Changing a nanobody against a Variovorax FHA domain-containing protein

The target is an FHA domain-containing protein from Variovorax: MPQLILMDARGQVRQIPIALPSVSLGRSPSSDVVLDSKRASRAHAVIEVDGPKVFIIDMHSLNGTLVNGELIDRHQLAHGDSIEIGTVELRYVAQDQVLSEDEAMRLLTAPTLDTSAPGWDDWDYETERADVRGSLLQRSH

The starting nanobody, numbered sequentially along its chain rather than by an antibody scheme, is: QVQLQESGGGLVQPGGSLRLSCAASGSISSFFQTGWYRQPPGKQREWVATIMRSGLTDYADSVKGRFAISRDNAKNTVYLQMNDLKPEDTAVYYCNAFYEGQQSWGQGTQVTVSS

Structure prediction before any mutation:
């Protein structure tokens, strides 16, 4: 089961399994994943599971949804994708494994491994281990 | 390991301004989050401001509109511009960063706002 690992602007970490085919994310208390960020929209994004594929969809948010540093409206998530919604950073973890708190923190805060983006090979990748169990987050413009 | 060093604290009158600096030993463009906390006399450390890797910022309600966090990646430095200072802003100010699974703290810089 895929996971989301997230940290807010105050450094508080949560791990959330993606157990539903559709998971809403936003500042609203009615969201499936409630984001503690005034820079997040009340109904910010949705994660949708479509068979083996998982997508994040921005719901016309004010500040947008970034995946690996780029604004998206709809994006198929890959293991290790770094998602930013408001001042909340999230990491998509596609594998079904239990992570220790230290492993989750390293994955979430890794400078190079946060982004699947090519071209930053000078980071110390051996401090990362990408073992995964998950749930969903989002973007649209 | 990342080392952080704050500077720019001092004594200032109410309504005055200070700019704090936090110099880092590593590339700050690589940091997950960089932020400022403060510890008022006799109180627990409290969050002040954060700058995300993307450059997006957030602030505690008590400082919003008066404080501004920024960074200069070329100088490996994060700044906290503090305007319209009040006696309740008196504290030791710490910068912090998240990098490679660890949270790093500076040693702190004293800010005193004397009425």
């Amino acid at each position: 089961m895929p996971q989301l690992i997230l940290m807010d602007a105050r450094g508080q970490v949560r791990q959330i399994p993606i157990a539903l085919p559709s998971v809403s994310l936003g500042r609203s208390p009615s969201s499936d994943v409630v984001l503690d960020s005034k820079r997040a929209s009340r109904a910010h994004a949705v994660i949708e599971v479509d068979g083996p594929k998982v997508f994040i969809i921005d719901m016309h948010s004010l500040n947008g949804t970034l995946v690996n540093g780029e604004l998206i409206d709809r994006h198929q998530l890959a293991h290790g994708d770094s998602i930013e919604i408001g001042t909340v950073e999230l990491r998509y973890v596609a594998q079904d494994q239990v992570l220790s708190e230290d492993e989750a923190m390293r994955l979430l805060t890794a400078p190079t491994l946060d982004t699947s983006a090519p071209g930053w090979d000078d980071w110390d990748y051996e401090t990362e281990r990408a073992d995964v169990r998950g749930s969903l987050l989002q973007r649209s413009h | 390991q990342v080392q952080l060093q704050e500077s720019g604290g001092g004594l200032v009158q109410p309504g005055g301004s200070l700019r704090l600096s936090c110099a880092a030993s590593g590339s700050i463009s690589s940091f997950f989050q960089t932020g400022w906390y403060r510890q008022p006399p006799g109180k627990q450390r409290e969050w002040v401001a954060t700058i995300m890797r993307s450059g997006l910022t957030d602030y505690a309600d008590s400082v919003k509109g008066r404080f501004a966090i920024s960074r200069d990646n070329a100088k490996n430095t994060v700044y906290l511009q503090m305007n319209d200072l009040k006696p309740e802003d008196t504290a030791v100010y710490y910068c912090n960063a998240f990098y490679e699974g660890q949270q790093s703290w500076g040693q702190g810089t004293q800010v005193t706002v004397s009425s």

All structures and effects described here come from computation, and none was measured in an experiment.

What happens when the binder's Ser54, in CDR2, becomes Thr? Predicted binding stays about the same. Serine hydrogen-bonds to the target's Glu84, while threonine rests against it in a shifted pose, and the binder's Leu56 leaves target Gly86 and Thr87. The starting design remains the incumbent, the best so far and the base for the next variant.

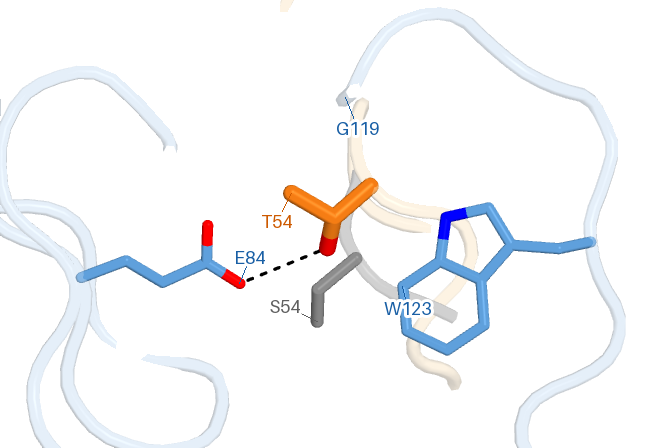
Ser54 to Thr near target Glu84, with the old side chain gray, the new one orange and target residues blue. Dashes in these pictures mark polar contacts in a single prediction; the description keeps to bonds found in a majority of the models.

What about Arg53 to Ser, next door in CDR2? This too is predicted to leave binding essentially unchanged. Arginine only grazes target Thr109, Ala110 and Pro111, and serine just brushes Glu89, so the long, charged side chain seems to contribute little. The incumbent stays.

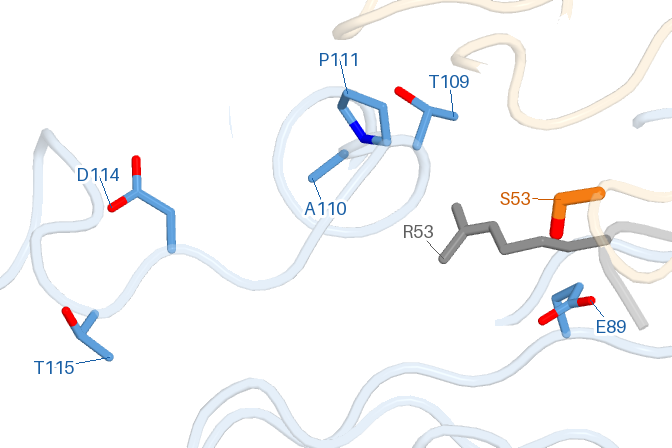
Arg53 to Ser, with target Glu89, Thr109, Ala110 and Pro111.

How does Tyr99 to Phe fare in the binder's CDR3? The prediction shows no real difference, and the change is not kept. Either ring makes only glancing contact with target Thr109, which suggests the tyrosine hydroxyl is dispensable.

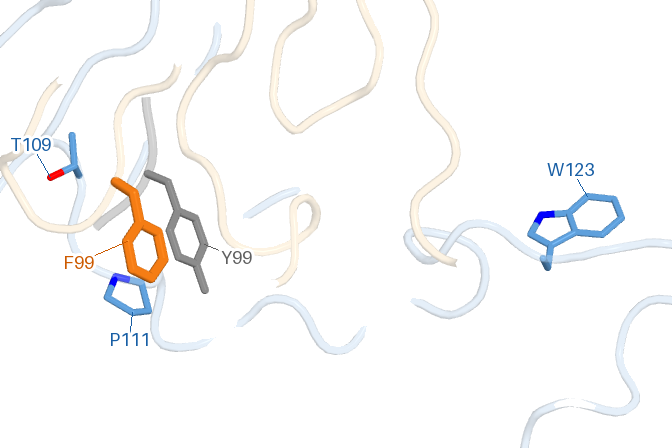
Tyr99 to Phe, with target Thr109, Pro111 and Trp123.

And the binder's Tyr99 to His? Predicted binding again holds level, so tyrosine stays. The smaller, more polar ring skims target Thr109 just as the others do, as might be expected at the edge of an interface.

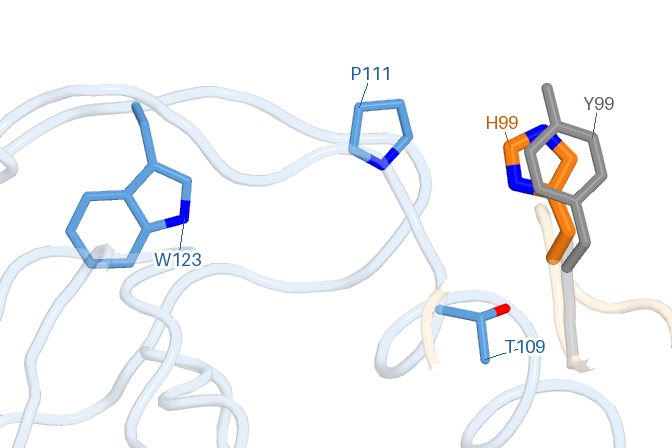
Tyr99 to His, with target Thr109, Pro111 and Trp123.

What does Asp58 to Ser do in CDR2? It is predicted to weaken binding greatly and is dropped. Aspartate lies against target Ala9 and Thr87 and hydrogen-bonds to the latter. Serine is shorter and uncharged and may not reach, but the variant yields no reliable pose, so that explanation is tentative.

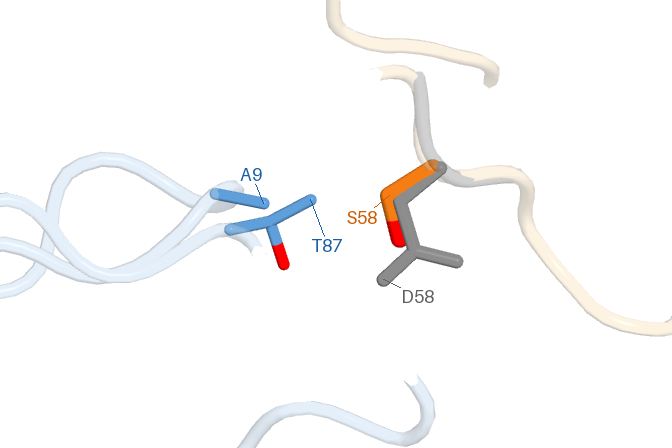
Asp58 to Ser laid onto the earlier design's pose, with target Ala9 and Thr87.

What comes of Ser30 to Thr in CDR1? The change is predicted to strengthen binding, and this variant becomes the incumbent. Neither residue keeps a steady hold on the target, so contacts do not explain the gain. The pose shifts, and threonine's branched side chain may act indirectly through the shape of the loop.

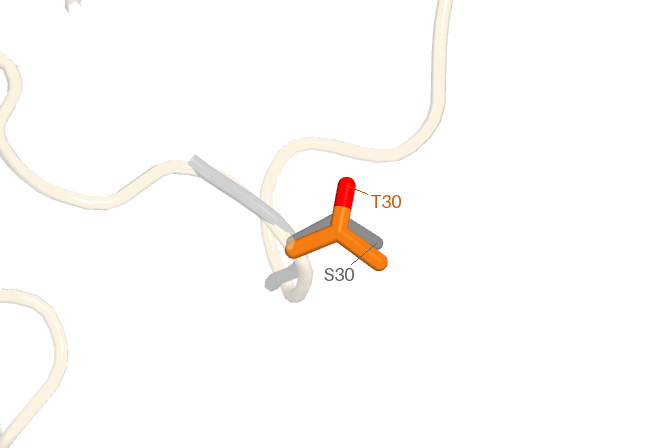
Ser30 to Thr, with the old binder laid onto the new pose and no target residue close enough to draw.

How about its CDR1 neighbor, Ser29 to Gln? Modelled binding hardly moves, and the incumbent stands. Neither side chain engages the target consistently. The binder's Arg53 comes close to the similarly charged target Arg91, at no evident cost.

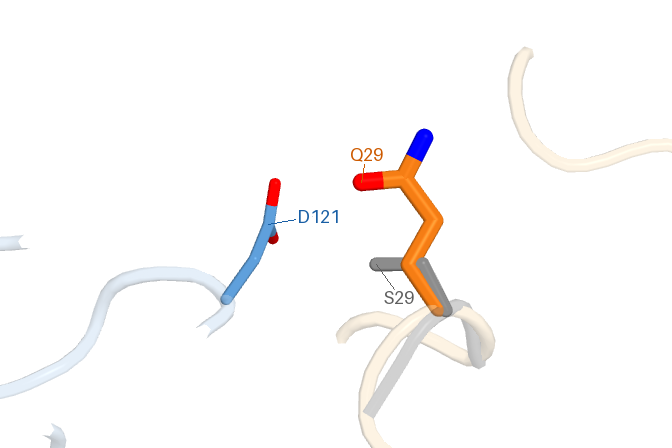
Ser29 to Gln, with target Asp121 and the old binder laid onto the new pose.

What follows from Leu56 to Phe in CDR2? Binding is predicted to weaken, so leucine stays. Leucine nestles against target Arg39, Gly86 and Thr87, whereas phenylalanine keeps Gly86 but trades the others for Asn63. Both are hydrophobic, so the flat, larger ring probably just fits this surface less well.

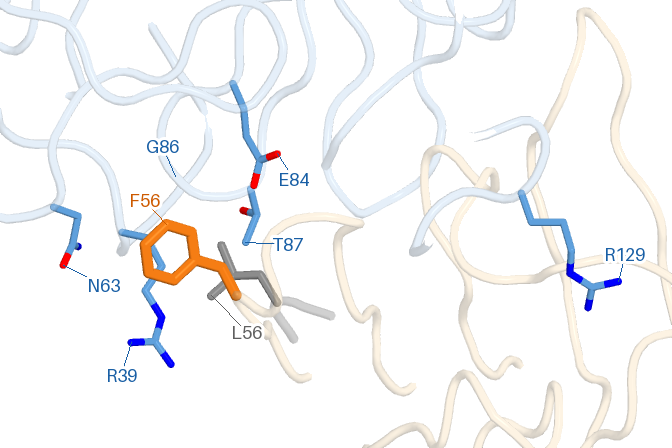
Leu56 to Phe, with target Arg39, Asn63, Gly86 and Thr87.

What is the effect of Gly101 to Phe in CDR3? It is neutral for predicted binding and is not adopted. Glycine's backbone hydrogen-bonds to target Thr109, while phenylalanine lies against target Arg91, Leu99 and Glu103 in a shifted pose. Meanwhile the binder's Phe32, Gln33 and Phe98 lose contact with target Thr109, Met7 and Met105, respectively. Gains and losses appear to cancel.

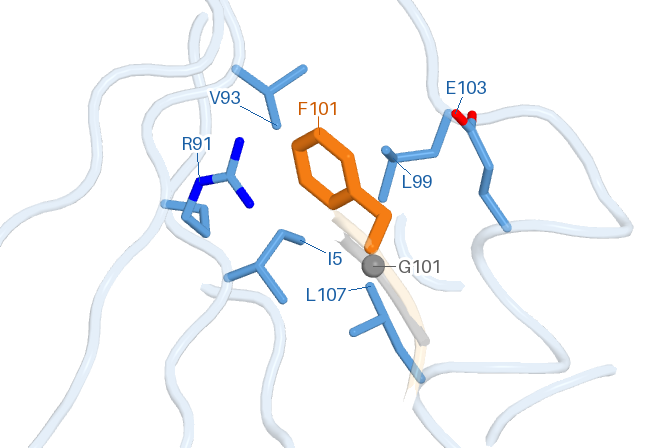
Gly101 to Phe, with target Arg91, Leu99 and Glu103 and the old binder laid onto the new pose.

What happens with Gln33 to Met in CDR1? This variant is predicted to strengthen binding and takes over as incumbent, keeping Thr30. Glutamine touches target Met7 and hydrogen-bonds to the backbone of Asp8. Methionine gives up that bond and sits against Met7 and Ala9, nonpolar neighbors that plausibly suit it better. The pose shifts, and the gain comes despite the loss of a salt bridge between the binder's framework Asp61 and target Lys38.

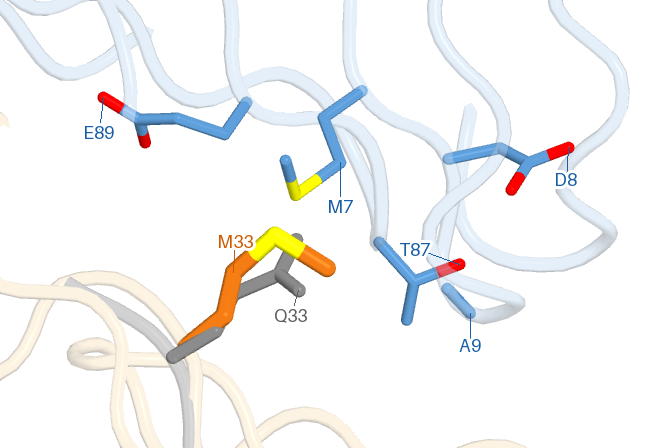
Gln33 to Met, with target Met7, Asp8 and Ala9 and the old binder laid onto the new pose.

How does Gln103 to Glu play out in the binder's CDR3? It is predicted to weaken binding sharply and is discarded. Neither residue has a stable target contact, so there is no direct explanation. With the added negative charge the pose shifts: the binder's Ser54 loses a backbone hydrogen bond to target Glu84 and its Leu56 moves from target Asn63 to Thr87, although the Asp61 salt bridge returns.

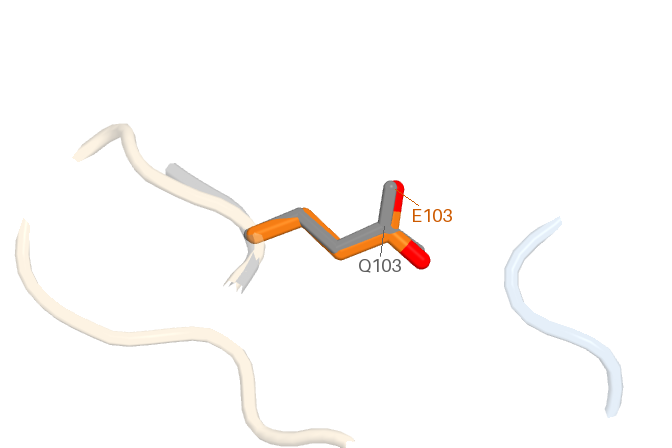
Gln103 to Glu, with the old binder laid onto the new pose and no target residue close enough to draw.

What about Met52 to Gln in CDR2? Predicted binding is much weaker, and methionine is retained. In the incumbent it lies across target Glu84, Thr87 and Val88. Glutamine hydrogen-bonds to the Thr87 backbone and touches Glu89 but leaves Glu84 and Val88, and the binder's Ser54 again loses its backbone bond as the pose moves. A polar amide seems a poor substitute for methionine's nonpolar packing here.

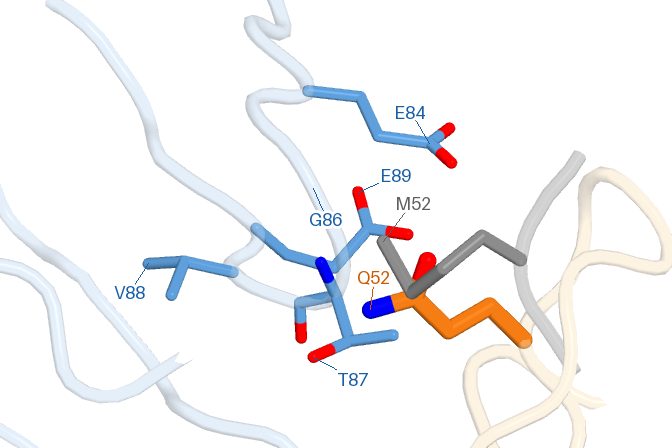
Met52 to Gln, with target Glu84, Thr87, Val88 and Glu89.

What does the binder's Leu56 to Arg bring? The change is predicted to weaken binding severely and is not kept. Leucine now sits against target Arg39, Asn63 and Gly86. Arginine forms a salt bridge with Glu84 and a hydrogen bond to the Gly86 backbone, but puts its positive charge beside Arg39. The pose shifts, taking the binder's Met52 off target Glu84 and Val88. As with phenylalanine, a larger side chain appears to fit poorly, and repulsion may add to the cost.

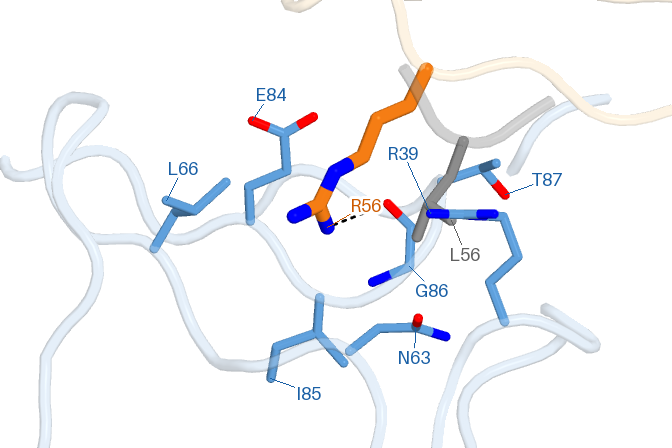
Leu56 to Arg, with target Arg39, Asn63, Glu84 and Gly86.

And Ser104 to Tyr, in CDR3? A large drop in binding is predicted, so the incumbent holds. Neither residue touches the target steadily, leaving the cause unclear. The bulky ring may disturb the loop, since the pose shifts and the binder's Ser54 loses its backbone bond to target Glu84.

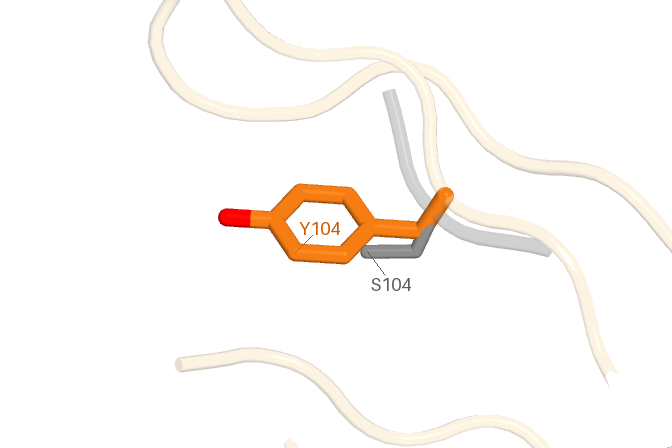
Ser104 to Tyr, with the old binder laid onto the new pose and no target residue close enough to draw.

How does Thr57 to Tyr fare in CDR2? It makes little difference to predicted binding, and threonine stays. Both residues hydrogen-bond to target Arg39 through their backbone, which probably explains the tolerance, even though the pose shifts and the binder's Asp58 stops packing against target Thr87.

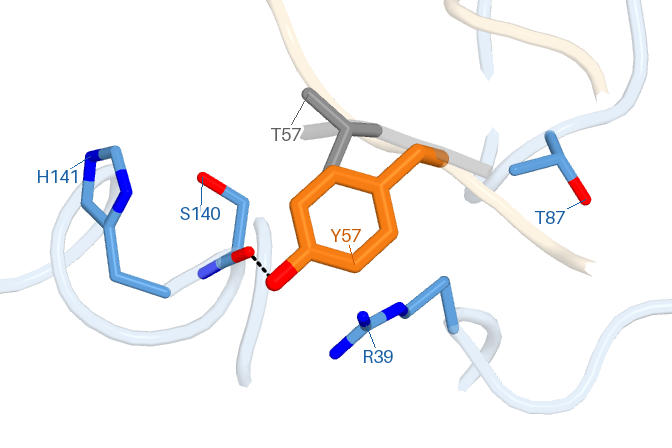
Thr57 to Tyr, with target Arg39 and Thr87.

What comes of Phe98 to Asn in CDR3? It is predicted to strengthen binding, and Asn98 joins Thr30 and Met33 in the incumbent. Both side chains touch target Met7, so the ring is not needed for that contact. The pose adjusts, and the binder's Met33 moves from target Ala9 to Asp8. A smaller residue may let the surfaces settle together, though the contacts alone do not establish this.

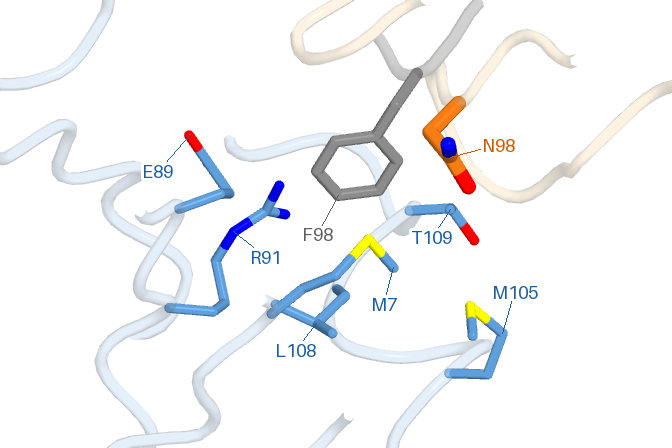
Phe98 to Asn, with target Met7, Met105, Leu108 and Thr109.

What happens when the binder's Ser54 becomes Trp? Binding is predicted to weaken drastically, and the change is rejected. Serine now hydrogen-bonds to target Glu84 through both backbone and side chain. Tryptophan replaces those bonds with packing against Asn68, Gly69 and Glu84, while the binder's Leu56 loses target Asn63 in the shifted pose. The extra surface apparently cannot repay the lost polar fit.

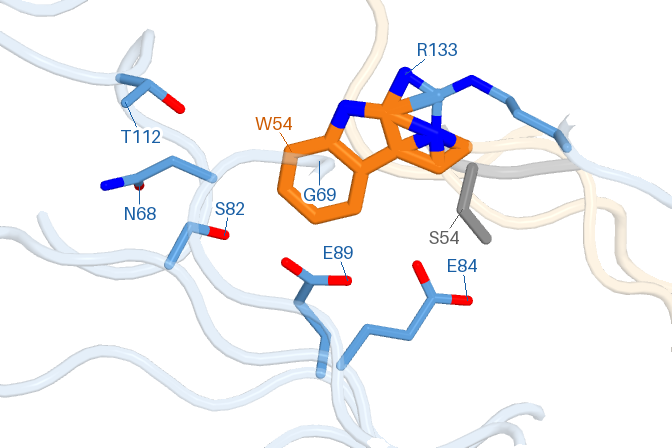
Ser54 to Trp, with target Asn68, Gly69 and Glu84 and the old binder laid onto the new pose.

And the binder's Ser54 to Thr, on the present incumbent? Here it is predicted to weaken binding, so serine stays. Threonine rests on target Leu66 without the bonds to Glu84, and the binder's Met52 and Asn98 slip off target Val88 and Met7. The same change was neutral in the starting design, perhaps because serine had no backbone bond to lose there.

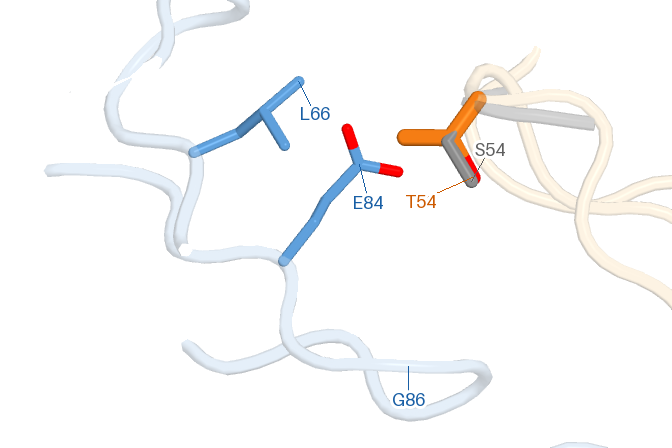
Ser54 to Thr, with target Leu66, Glu84 and Gly86 and the old binder laid onto the new pose.

The best design overall carries Ser30 to Thr, Gln33 to Met and Phe98 to Asn. It has a confidently modelled interface and is predicted to bind far more strongly than the start. Its sequence is: QVQLQESGGGLVQPGGSLRLSCAASGSISTFFMTGWYRQPPGKQREWVATIMRSGLTDYADSVKGRFAISRDNAKNTVYLQMNDLKPEDTAVYYCNANYEGQQSWGQGTQVTVSS

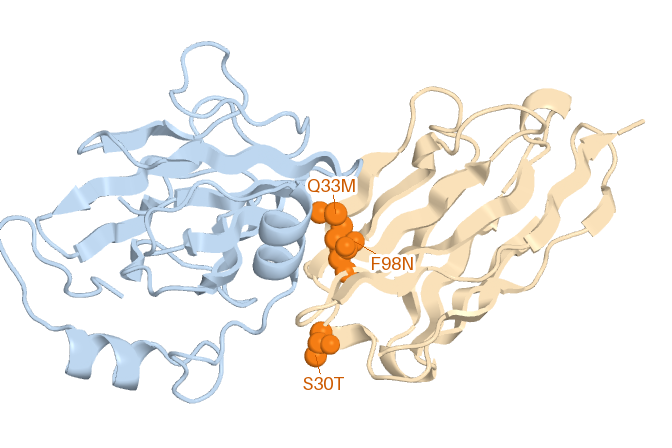
The final complex, with the target pale blue, the binder pale orange and the changed side chains as orange spheres.

For this target, the predictions favor a closely fitted CDR2: nonpolar Met52 across target Glu84 and Thr87 to Glu89, small Ser54 hydrogen-bonded to Glu84, medium-sized Leu56 against Arg39, Asn63 and Gly86, and Asp58 beside Thr87. Near target Met7, they prefer methionine at binder position 33 and the smaller asparagine at 98. Threonine is favored at 30, for reasons the contacts leave open.

Other contacts carry the modelled interface too. The binder's framework Tyr37, Trp47 and Thr50 hold target Ala9 and Arg10, and its Phe32 covers target Glu89, Leu108 and Thr109, though none was varied. The backbone of binder residues 100 to 102 hydrogen-bonds to target Thr109, and that of 57 to Arg39.

The predictions argue against glutamine at binder position 52, anything larger than serine at 54, bulk or positive charge at 56, and serine at 58. They also disfavor glutamate at 103 and tyrosine at 104, although neither has a steady target contact. Positions 29, 53, 57, 99 and 101 tolerate the changes tried, with no predicted gain.